# Side-chain substitutions in a minibinder against PhoU

The target is the phosphate-specific transport system accessory protein PhoU from Rhodanobacteraceae: MDIQNHHIVKSYDAELQRLMSEIADMGDVALTQVEHSLLALEGRDATLARQVIDGDDAIDTREREVSHEVLRLLALRQPSARDLREVMAALRIASDIERIADHAVGVARLSLAMPAGEGGFPENLHALGLLTCDIVHEVLRAWRATDAALAHAVWQRDDDLDRTHAVLFHDLLARMRQTPDDAAWCTHLMFVAKNLERIGDHATNIAENVWFVVEGESGLS

The starting binder has 89 residues and two helices: MSEERRRYIDEIEELFMEIFETDQRLSAVNALIREAIRRADEDGDDEDEGEEDMEAIRALDAIADELEDELDEAEDRAYRLAEALTRAR

In silico complex, binder last:
Amino acid sequence: MDIQNHHIVKSYDAELQRLMSEIADMGDVALTQVEHSLLALEGRDATLARQVIDGDDAIDTREREVSHEVLRLLALRQPSARDLREVMAALRIASDIERIADHAVGVARLSLAMPAGEGGFPENLHALGLLTCDIVHEVLRAWRATDAALAHAVWQRDDDLDRTHAVLFHDLLARMRQTPDDAAWCTHLMFVAKNLERIGDHATNIAENVWFVVEGESGLS
Amino acid sequence: MSEERRRYIDEIEELFMEIFETDQRLSAVNALIREAIRRADEDGDDEDEGEEDMEAIRALDAIADELEDELDEAEDRAYRLAEALTRAR
Repeated sequence: MDIQNHHIVKSYDAELQRLMSEIADMGDVALTQVEHSLLALEGRDATLARQVIDGDDAIDTREREVSHEVLRLLALRQPSARDLREVMAALRIASDIERIADHAVGVARLSLAMPAGEGGFPENLHALGLLTCDIVHEVLRAWRATDAALAHAVWQRDDDLDRTHAVLFHDLLARMRQTPDDAAWCTHLMFVAKNLERIGDHATNIAENVWFVVEGESGLS
Repeated sequence: MSEERRRYIDEIEELFMEIFETDQRLSAVNALIREAIRRADEDGDDEDEGEEDMEAIRALDAIADELEDELDEAEDRAYRLAEALTRAR
């Protein structure tokens, strides 16, 4: 009796740990897509941009497969069973990772659609891109390690990302009104910045769920 | 600046304000989802409360999905405006 229950619990825990590792691996692919989308944008590399767009189907498929298996594990829970927080966090984090990849595709599409411009790549957009990639990288480390302190540190960095985005947005809007011939170029960059801000928001959601799993509290402050 | 370009710039600014407001609502809903999950975890073994808690979580998830769809739709509109600006040059 106890031996059979012990084997069932071990199999469930082992399966959940494998799925959590698979979610982190999906995250590494999504981060690569973000990095490649920014390289494509800055270098005007249409081949790389198309590779990012074409690669999204694989992440979509992996997210649906992982989410289905997480939901299967949820259906196996008994009333006194395992930590609901871990199962729900895994499901939500897998969704956030897929959203991060979707926004990387958005950046790649904007790179392909961007009009010819005479201005250089804005320094604060480059800085926003680096910050976004670093936040995604660090939150995936927090997920792999179940590290609440690292998750909290990542969560705090969202303020820096939001400020950087706000400054860039206002600078581009002002430039668009002062130099209307730059309006299309500025608008594309404003939308690139918004995609990066959305990536940061999804990384912050991941951080909040890592914190939630470890500490049991519903929000960070 | 042509009247057409001025109209597009004004529409773009309004659209980004709409996106910002929707982002704030989505953040609030995500916090409510985590609170609902926390309550479900506290209720633990109570099957009647557990079913109500899961129903609440699903309802909040549906609201978050709707807000995500609103953001996606605003993004599509912004793409179309950016294309129109490119053509108007």

The site on PhoU is mostly helical. Target Phe169, Met190 and Phe191 form one nonpolar patch, and Met88 and Phe212 form another. Between them lies a charged stretch that includes Arg92, Arg99, Lys194 and Arg198.

All structures and binding outcomes here come from computation, not experiment. Each design makes substitutions in the reference, meaning the best binder so far, and is compared with it.

## Alanine 78 to glycine

In the binder's second helix, Ala78 rests against target Phe191. With glycine here, the design ranks higher and becomes the reference.

Gly78 only grazes target Thr187 and Phe191, while binder Tyr8 gains a contact with target Ala183 and some other contacts lapse. Glycine usually destabilizes a helix, but removing the methyl group may let this one settle differently against the target.

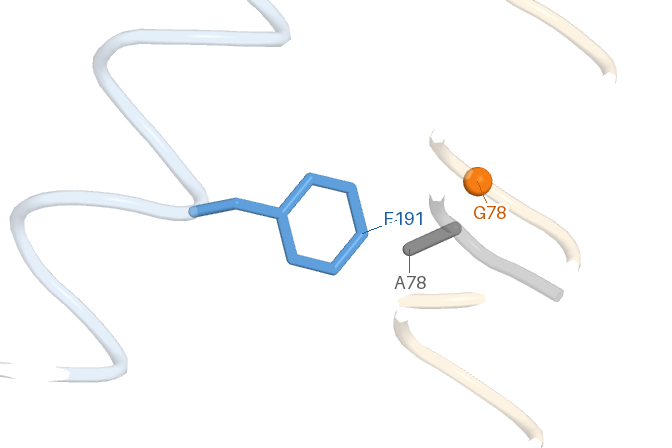
Alanine 78 to glycine beside target Phe191, with the old side chain in gray, the new in orange and the target in blue. Only one of the repeated predictions is pictured each time, with dashes for its possible hydrogen bonds; a bond that most other predictions lack is treated as absent in the text.

## Phenylalanine 20 to methionine, aspartate 45 to glycine, leucine 71 to tyrosine

Binder Phe20, in the first helix, and Asp45, in the connecting loop, have no lasting target contact; Leu71, in the second helix, touches target Arg198. The design ranks about level with the reference, which is kept.

Tyr71 reaches target His103 as well as Arg198, and the other two positions remain unengaged. The added contact either matters little or is offset by the accompanying substitutions.

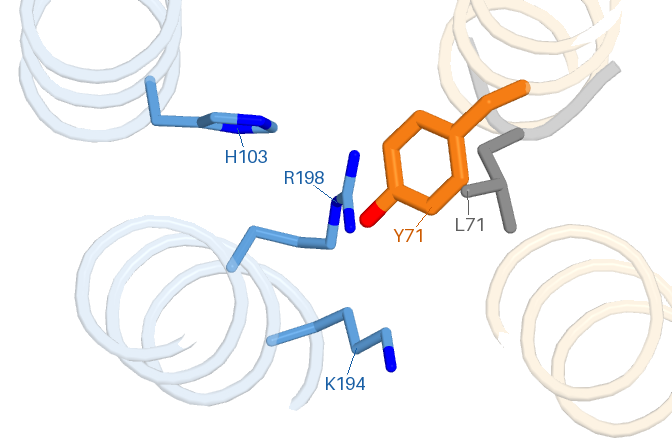
Leucine 71 to tyrosine, with target His103, Lys194 and Arg198.

## Phenylalanine 20 to leucine

Binder Phe20, which has no steady partner on the target, now changes alone. The result is expected to be a weaker binder and is set aside.

Leu20 has no partner either, so its own contacts do not explain the drop. Binder Tyr8 and Tyr79 lose touch with target Ala183 and Ala113, respectively, which suggests an indirect effect.

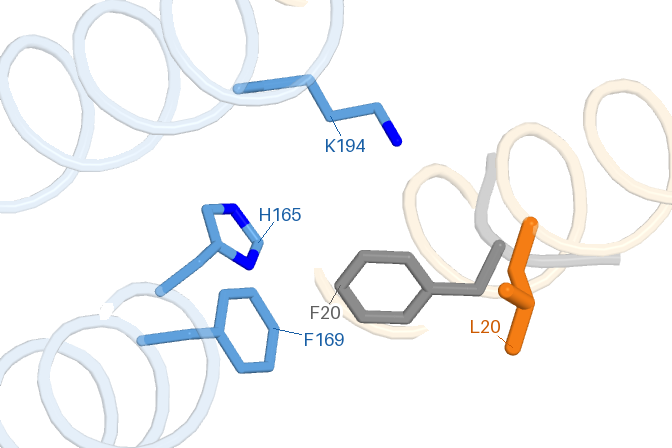
Phenylalanine 20 to leucine, with target His165, Phe169 and Lys194.

## Alanine 40 to leucine

Binder Ala40 sits late in the first helix and makes no consistent target contact. Leucine leaves the ranking essentially unchanged and is not carried forward.

Leu40 reaches target Arg85. Nonpolar contact with a flexible, charged side chain may offer little benefit here.

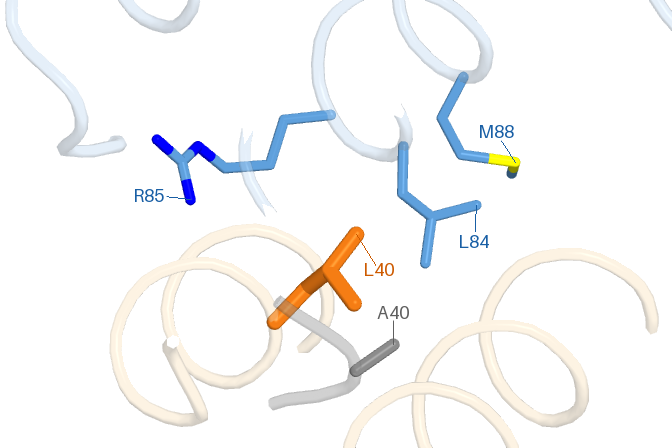
Alanine 40 to leucine, with target Leu84, Arg85 and Met88.

## Aspartate 23 to glutamate

Midway along the first helix, binder Asp23 forms a salt bridge with target Lys194, close to the like charge of target Glu197. The glutamate design is superior by the score and becomes the reference.

Glu23 keeps the bridge and also lies against target Arg198. The reach of the extra methylene group plausibly outweighs the cost of now being near both Glu197 and Asp201 of the target.

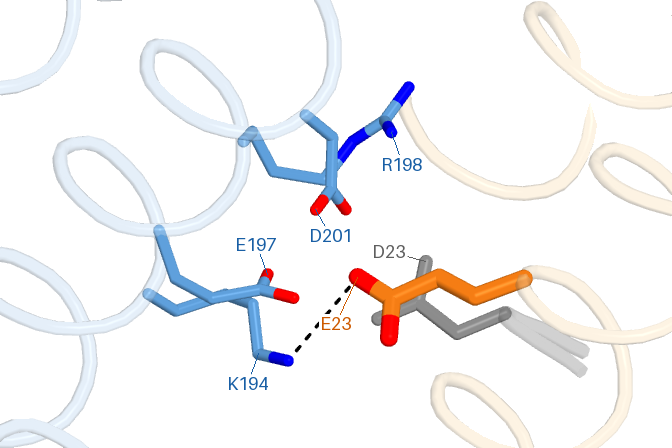
Aspartate 23 to glutamate, with target Lys194, Glu197, Arg198 and Asp201.

## Glutamate 68 to aspartate, leucine 85 to isoleucine, threonine 86 to leucine

In the binder's second helix, Glu68 bridges to target Arg99 and Arg198, Leu85 touches target Ala183 and Ala184, and Thr86 brushes target Pro115, Ala184 and His188. This design ranks lower and is dropped.

Asp68 retains only the Arg198 bridge and Ile85 only the Ala184 contact, although Leu86 sits more firmly against Pro115 and Ala184. The lost contacts may explain the decline, but no single substitution can be blamed.

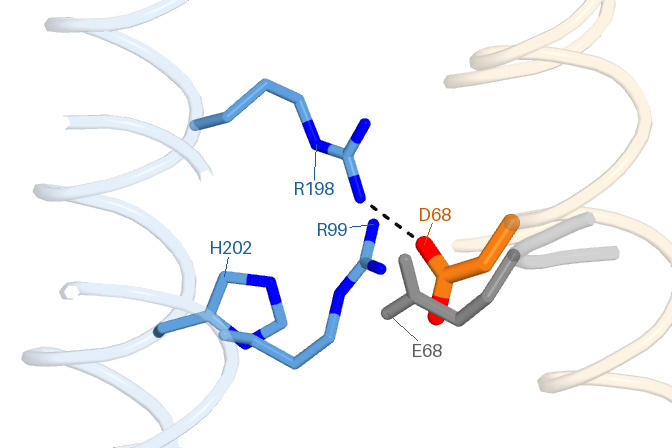
Glutamate 68 to aspartate, with target Arg99, Arg198 and His202.

## Isoleucine 37 to methionine, glycine 44 to histidine

Binder Ile37, in the first helix, lies against target Met88 and Phe212, while Gly44 in the loop has no regular contact. The new design is expected to be a stronger binder, and both substitutions enter the reference.

Met37 keeps both partners and adds target Arg92; His44 meets target Ala81. A longer, unbranched side chain may fit the patch at position 37 better, though either substitution could supply the gain.

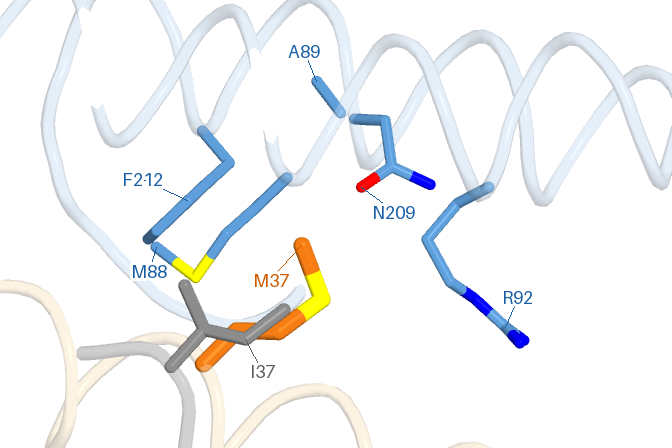
Isoleucine 37 to methionine, with target Met88, Arg92 and Phe212.

## Isoleucine 19 to methionine, glutamate 35 to alanine, glutamate 68 to aspartate

In the binder's first helix, Ile19 touches target Phe191 and Lys194, and Glu35 hydrogen-bonds to target Ser218. Binder Glu68 now touches target Arg99, bridges to Arg198 and hydrogen-bonds to His202. The design is comparable by the score, so the reference stands.

Met19 keeps the same partners, Ala35 loses the hydrogen bond, and Asp68 bridges to both arginines. The shorter acid thus seems workable in this setting, and the Ser218 bond may be dispensable.

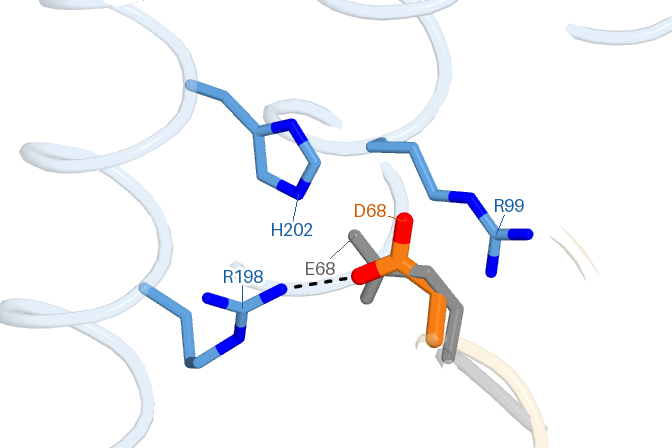
Glutamate 68 to aspartate, shown near target Arg99, Arg198 and His202.

## Methionine 37 to asparagine

Binder Met37 spans target Met88, Arg92 and Phe212. With asparagine the design is inferior by the score, and methionine stays.

Asn37 touches only Phe212. A short, polar amide probably covers this largely nonpolar patch poorly and is costly to remove from water.

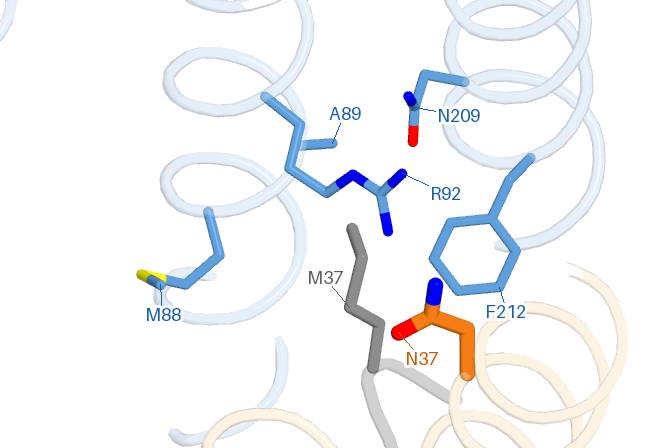
Methionine 37 to asparagine, with target Met88, Arg92 and Phe212.

## Tyrosine 79 to phenylalanine

Binder Tyr79, in the second helix, makes only glancing contact with target Ala113 and His188. Removing its hydroxyl group scarcely moves the ranking, and tyrosine is retained.

Phe79 settles against Ala113 with no contact changes elsewhere. The hydroxyl apparently contributes little in this reference.

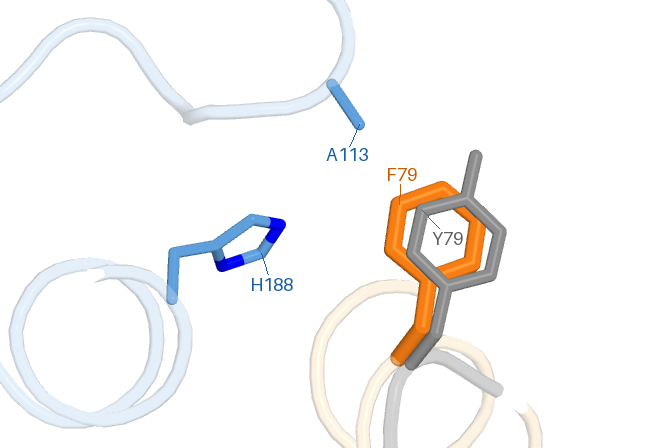
Tyrosine 79 to phenylalanine, with target Ala113 and His188.

## Glutamate 68 to alanine

Binder Glu68 engages target Arg99, Arg198 and His202. The alanine design is expected to be a weaker binder and is not adopted.

Ala68 holds none of these contacts, and nearby binder Asp65 loses its salt bridge to Arg99. Because this substitution comes alone, it supports the inference that an acid reaching this basic cluster is valuable.

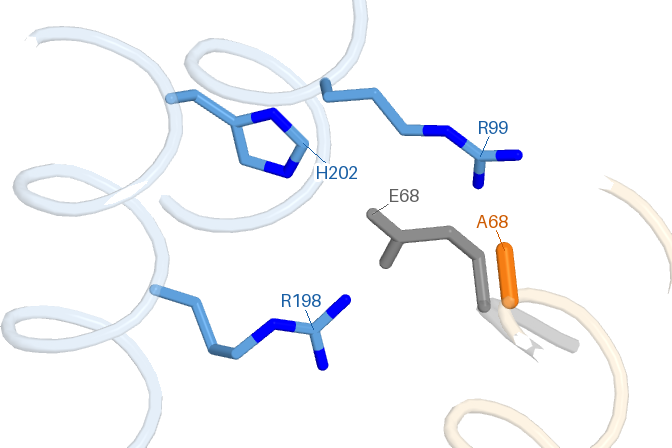
Glutamate 68 to alanine, with target Arg99, Arg198 and His202.

## Isoleucine 12 to valine, aspartate 41 to serine, glutamate 75 to phenylalanine

In the binder's first helix, Ile12 touches target Thr187, and Asp41 bridges to target Arg85 while touching Phe212. In the second, Glu75 lies against target Phe191 and hydrogen-bonds to Asn195. The combination ranks higher and becomes the reference.

Val12 keeps its contact, and Ser41 touches Arg85 without a salt bridge. Phe75 nestles among target His103, Phe191, Lys194, Asn195 and Arg198. An aromatic ring suits neighboring rings and the hydrocarbon stems of lysine and arginine, making Phe75 a plausible source of the gain, although it is not tested alone.

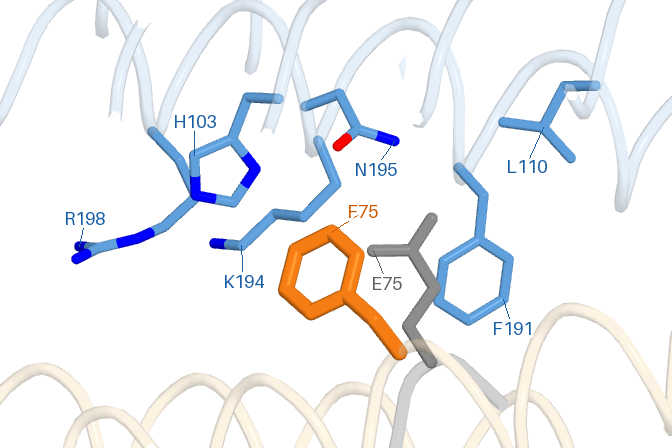
Glutamate 75 to phenylalanine, with target His103, Phe191, Lys194, Asn195 and Arg198.

## Glycine 50 to arginine

Binder Gly50, early in the second helix, has no persistent target contact. Arginine gives a design of similar rank, leaving the reference as it is.

Arg50 hydrogen-bonds to the backbone of target Pro79. That peripheral bond may only just repay the cost of ordering a long side chain.

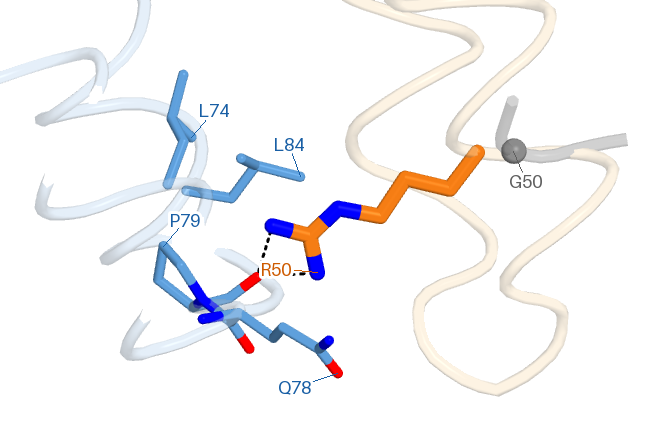
Glycine 50 to arginine, with target Gln78, Pro79 and Leu84.

## Arginine 89 to lysine

The binder's C-terminal Arg89 forms a salt bridge with Glu118 in a target loop. By the score, lysine is roughly equivalent, and arginine stays.

Lys89 loses the bridge and merely skims target Asp181. A pairing between a chain end and a loop is probably too mobile to add much.

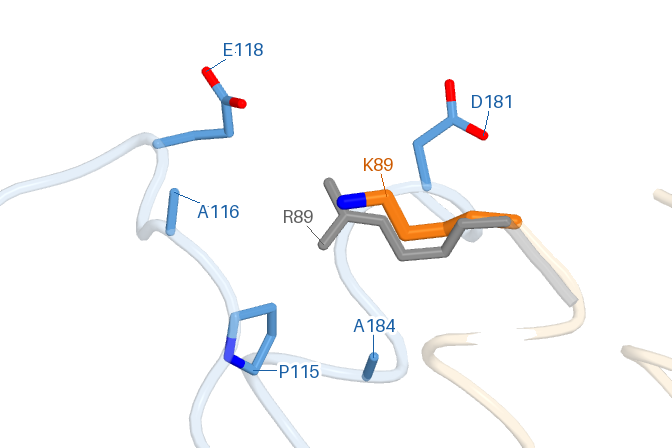
Arginine 89 to lysine, with target Glu118 and Asp181.

## Glutamate 68 to tryptophan, phenylalanine 75 to glutamine

Binder Glu68 bridges to target Arg99 and Arg198, and binder Phe75 occupies the site around target Phe191. Replacing both gives a design that ranks lower and is discarded.

Trp68 lies against target Arg99, Arg198 and His202 but cannot form salt bridges. Gln75 trades the ring's broad contact for a hydrogen bond to Arg198. Both losses may matter, and their shares cannot be separated.

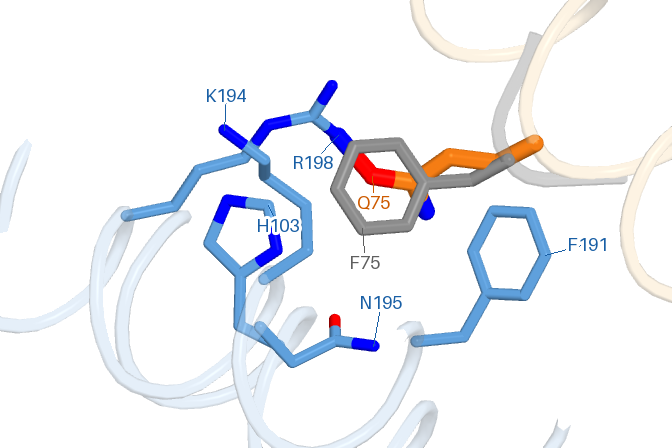
Phenylalanine 75 to glutamine, with target His103, Phe191 and Arg198.

## Leucine 26 to isoleucine

Binder Leu26, in the first helix, is in marginal contact with target Arg198. The isoleucine design is expected to bind about as well, and the reference is unchanged.

Ile26 meets Arg198 just as lightly, so the branching of this side chain seems to matter little.

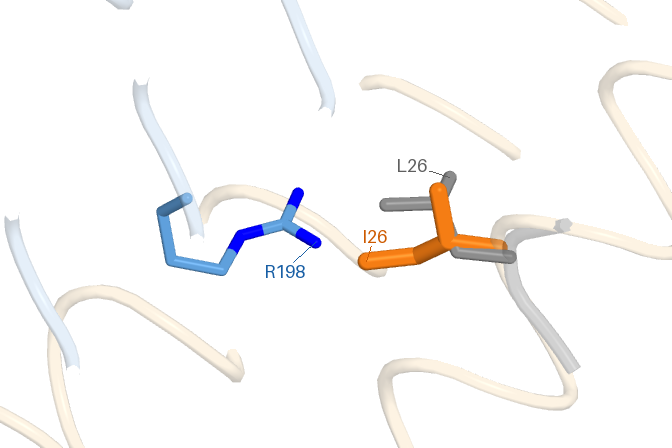
Leucine 26 to isoleucine, with target Arg198.

## The resulting binder

The best design overall ranks far higher than the start and has a confidently predicted interface. Its new residues are Val12, Glu23, Met37, Ser41, His44, Phe75 and Gly78.

Its sequence is: MSEERRRYIDEVEELFMEIFETEQRLSAVNALIREAMRRASEDHDDEDEGEEDMEAIRALDAIADELEDELDEAFDRGYRLAEALTRAR

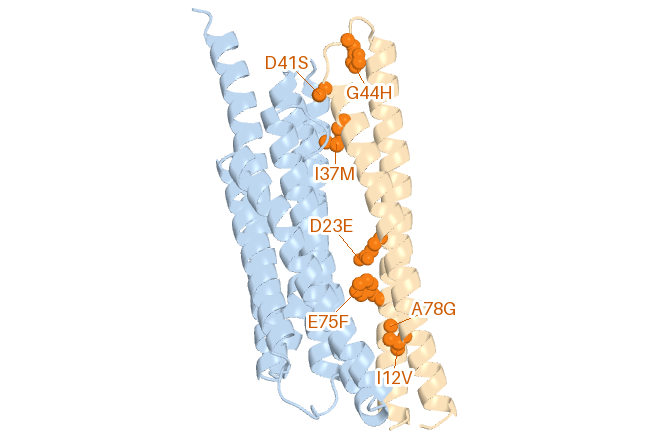
The whole final complex, with the target in pale blue, the binder in pale orange and side chains that differ from the start as orange spheres.

## What PhoU wants from a binder

The predictions favor nonpolar side chains over both nonpolar patches. Binder Leu15, Phe16, Ile19, Phe75 and Tyr79 gather around target Phe191, with Phe16 also covering Phe169 and Met190. Beside this cluster, glycine is preferred to alanine at binder position 78. At the other patch, a long, flexible residue such as binder Met37 suits target Met88 and Phe212.

Between the patches, the predictions favor acids that reach the target's basic residues: glutamate at binder position 23 for Lys194 and Arg198, and glutamate, or possibly aspartate, at 68 for Arg99 and Arg198. Binder Asp61 and Asp72 add modelled bridges to target Arg92 and Arg99, respectively, though neither is varied.

The substitutions to avoid are a short polar residue at binder position 37, removal of the acid at 68, leucine at 20 and, less certainly, loss of the ring at 75. Extra peripheral contacts, such as those from binder positions 40 and 50, bring no clear predicted benefit.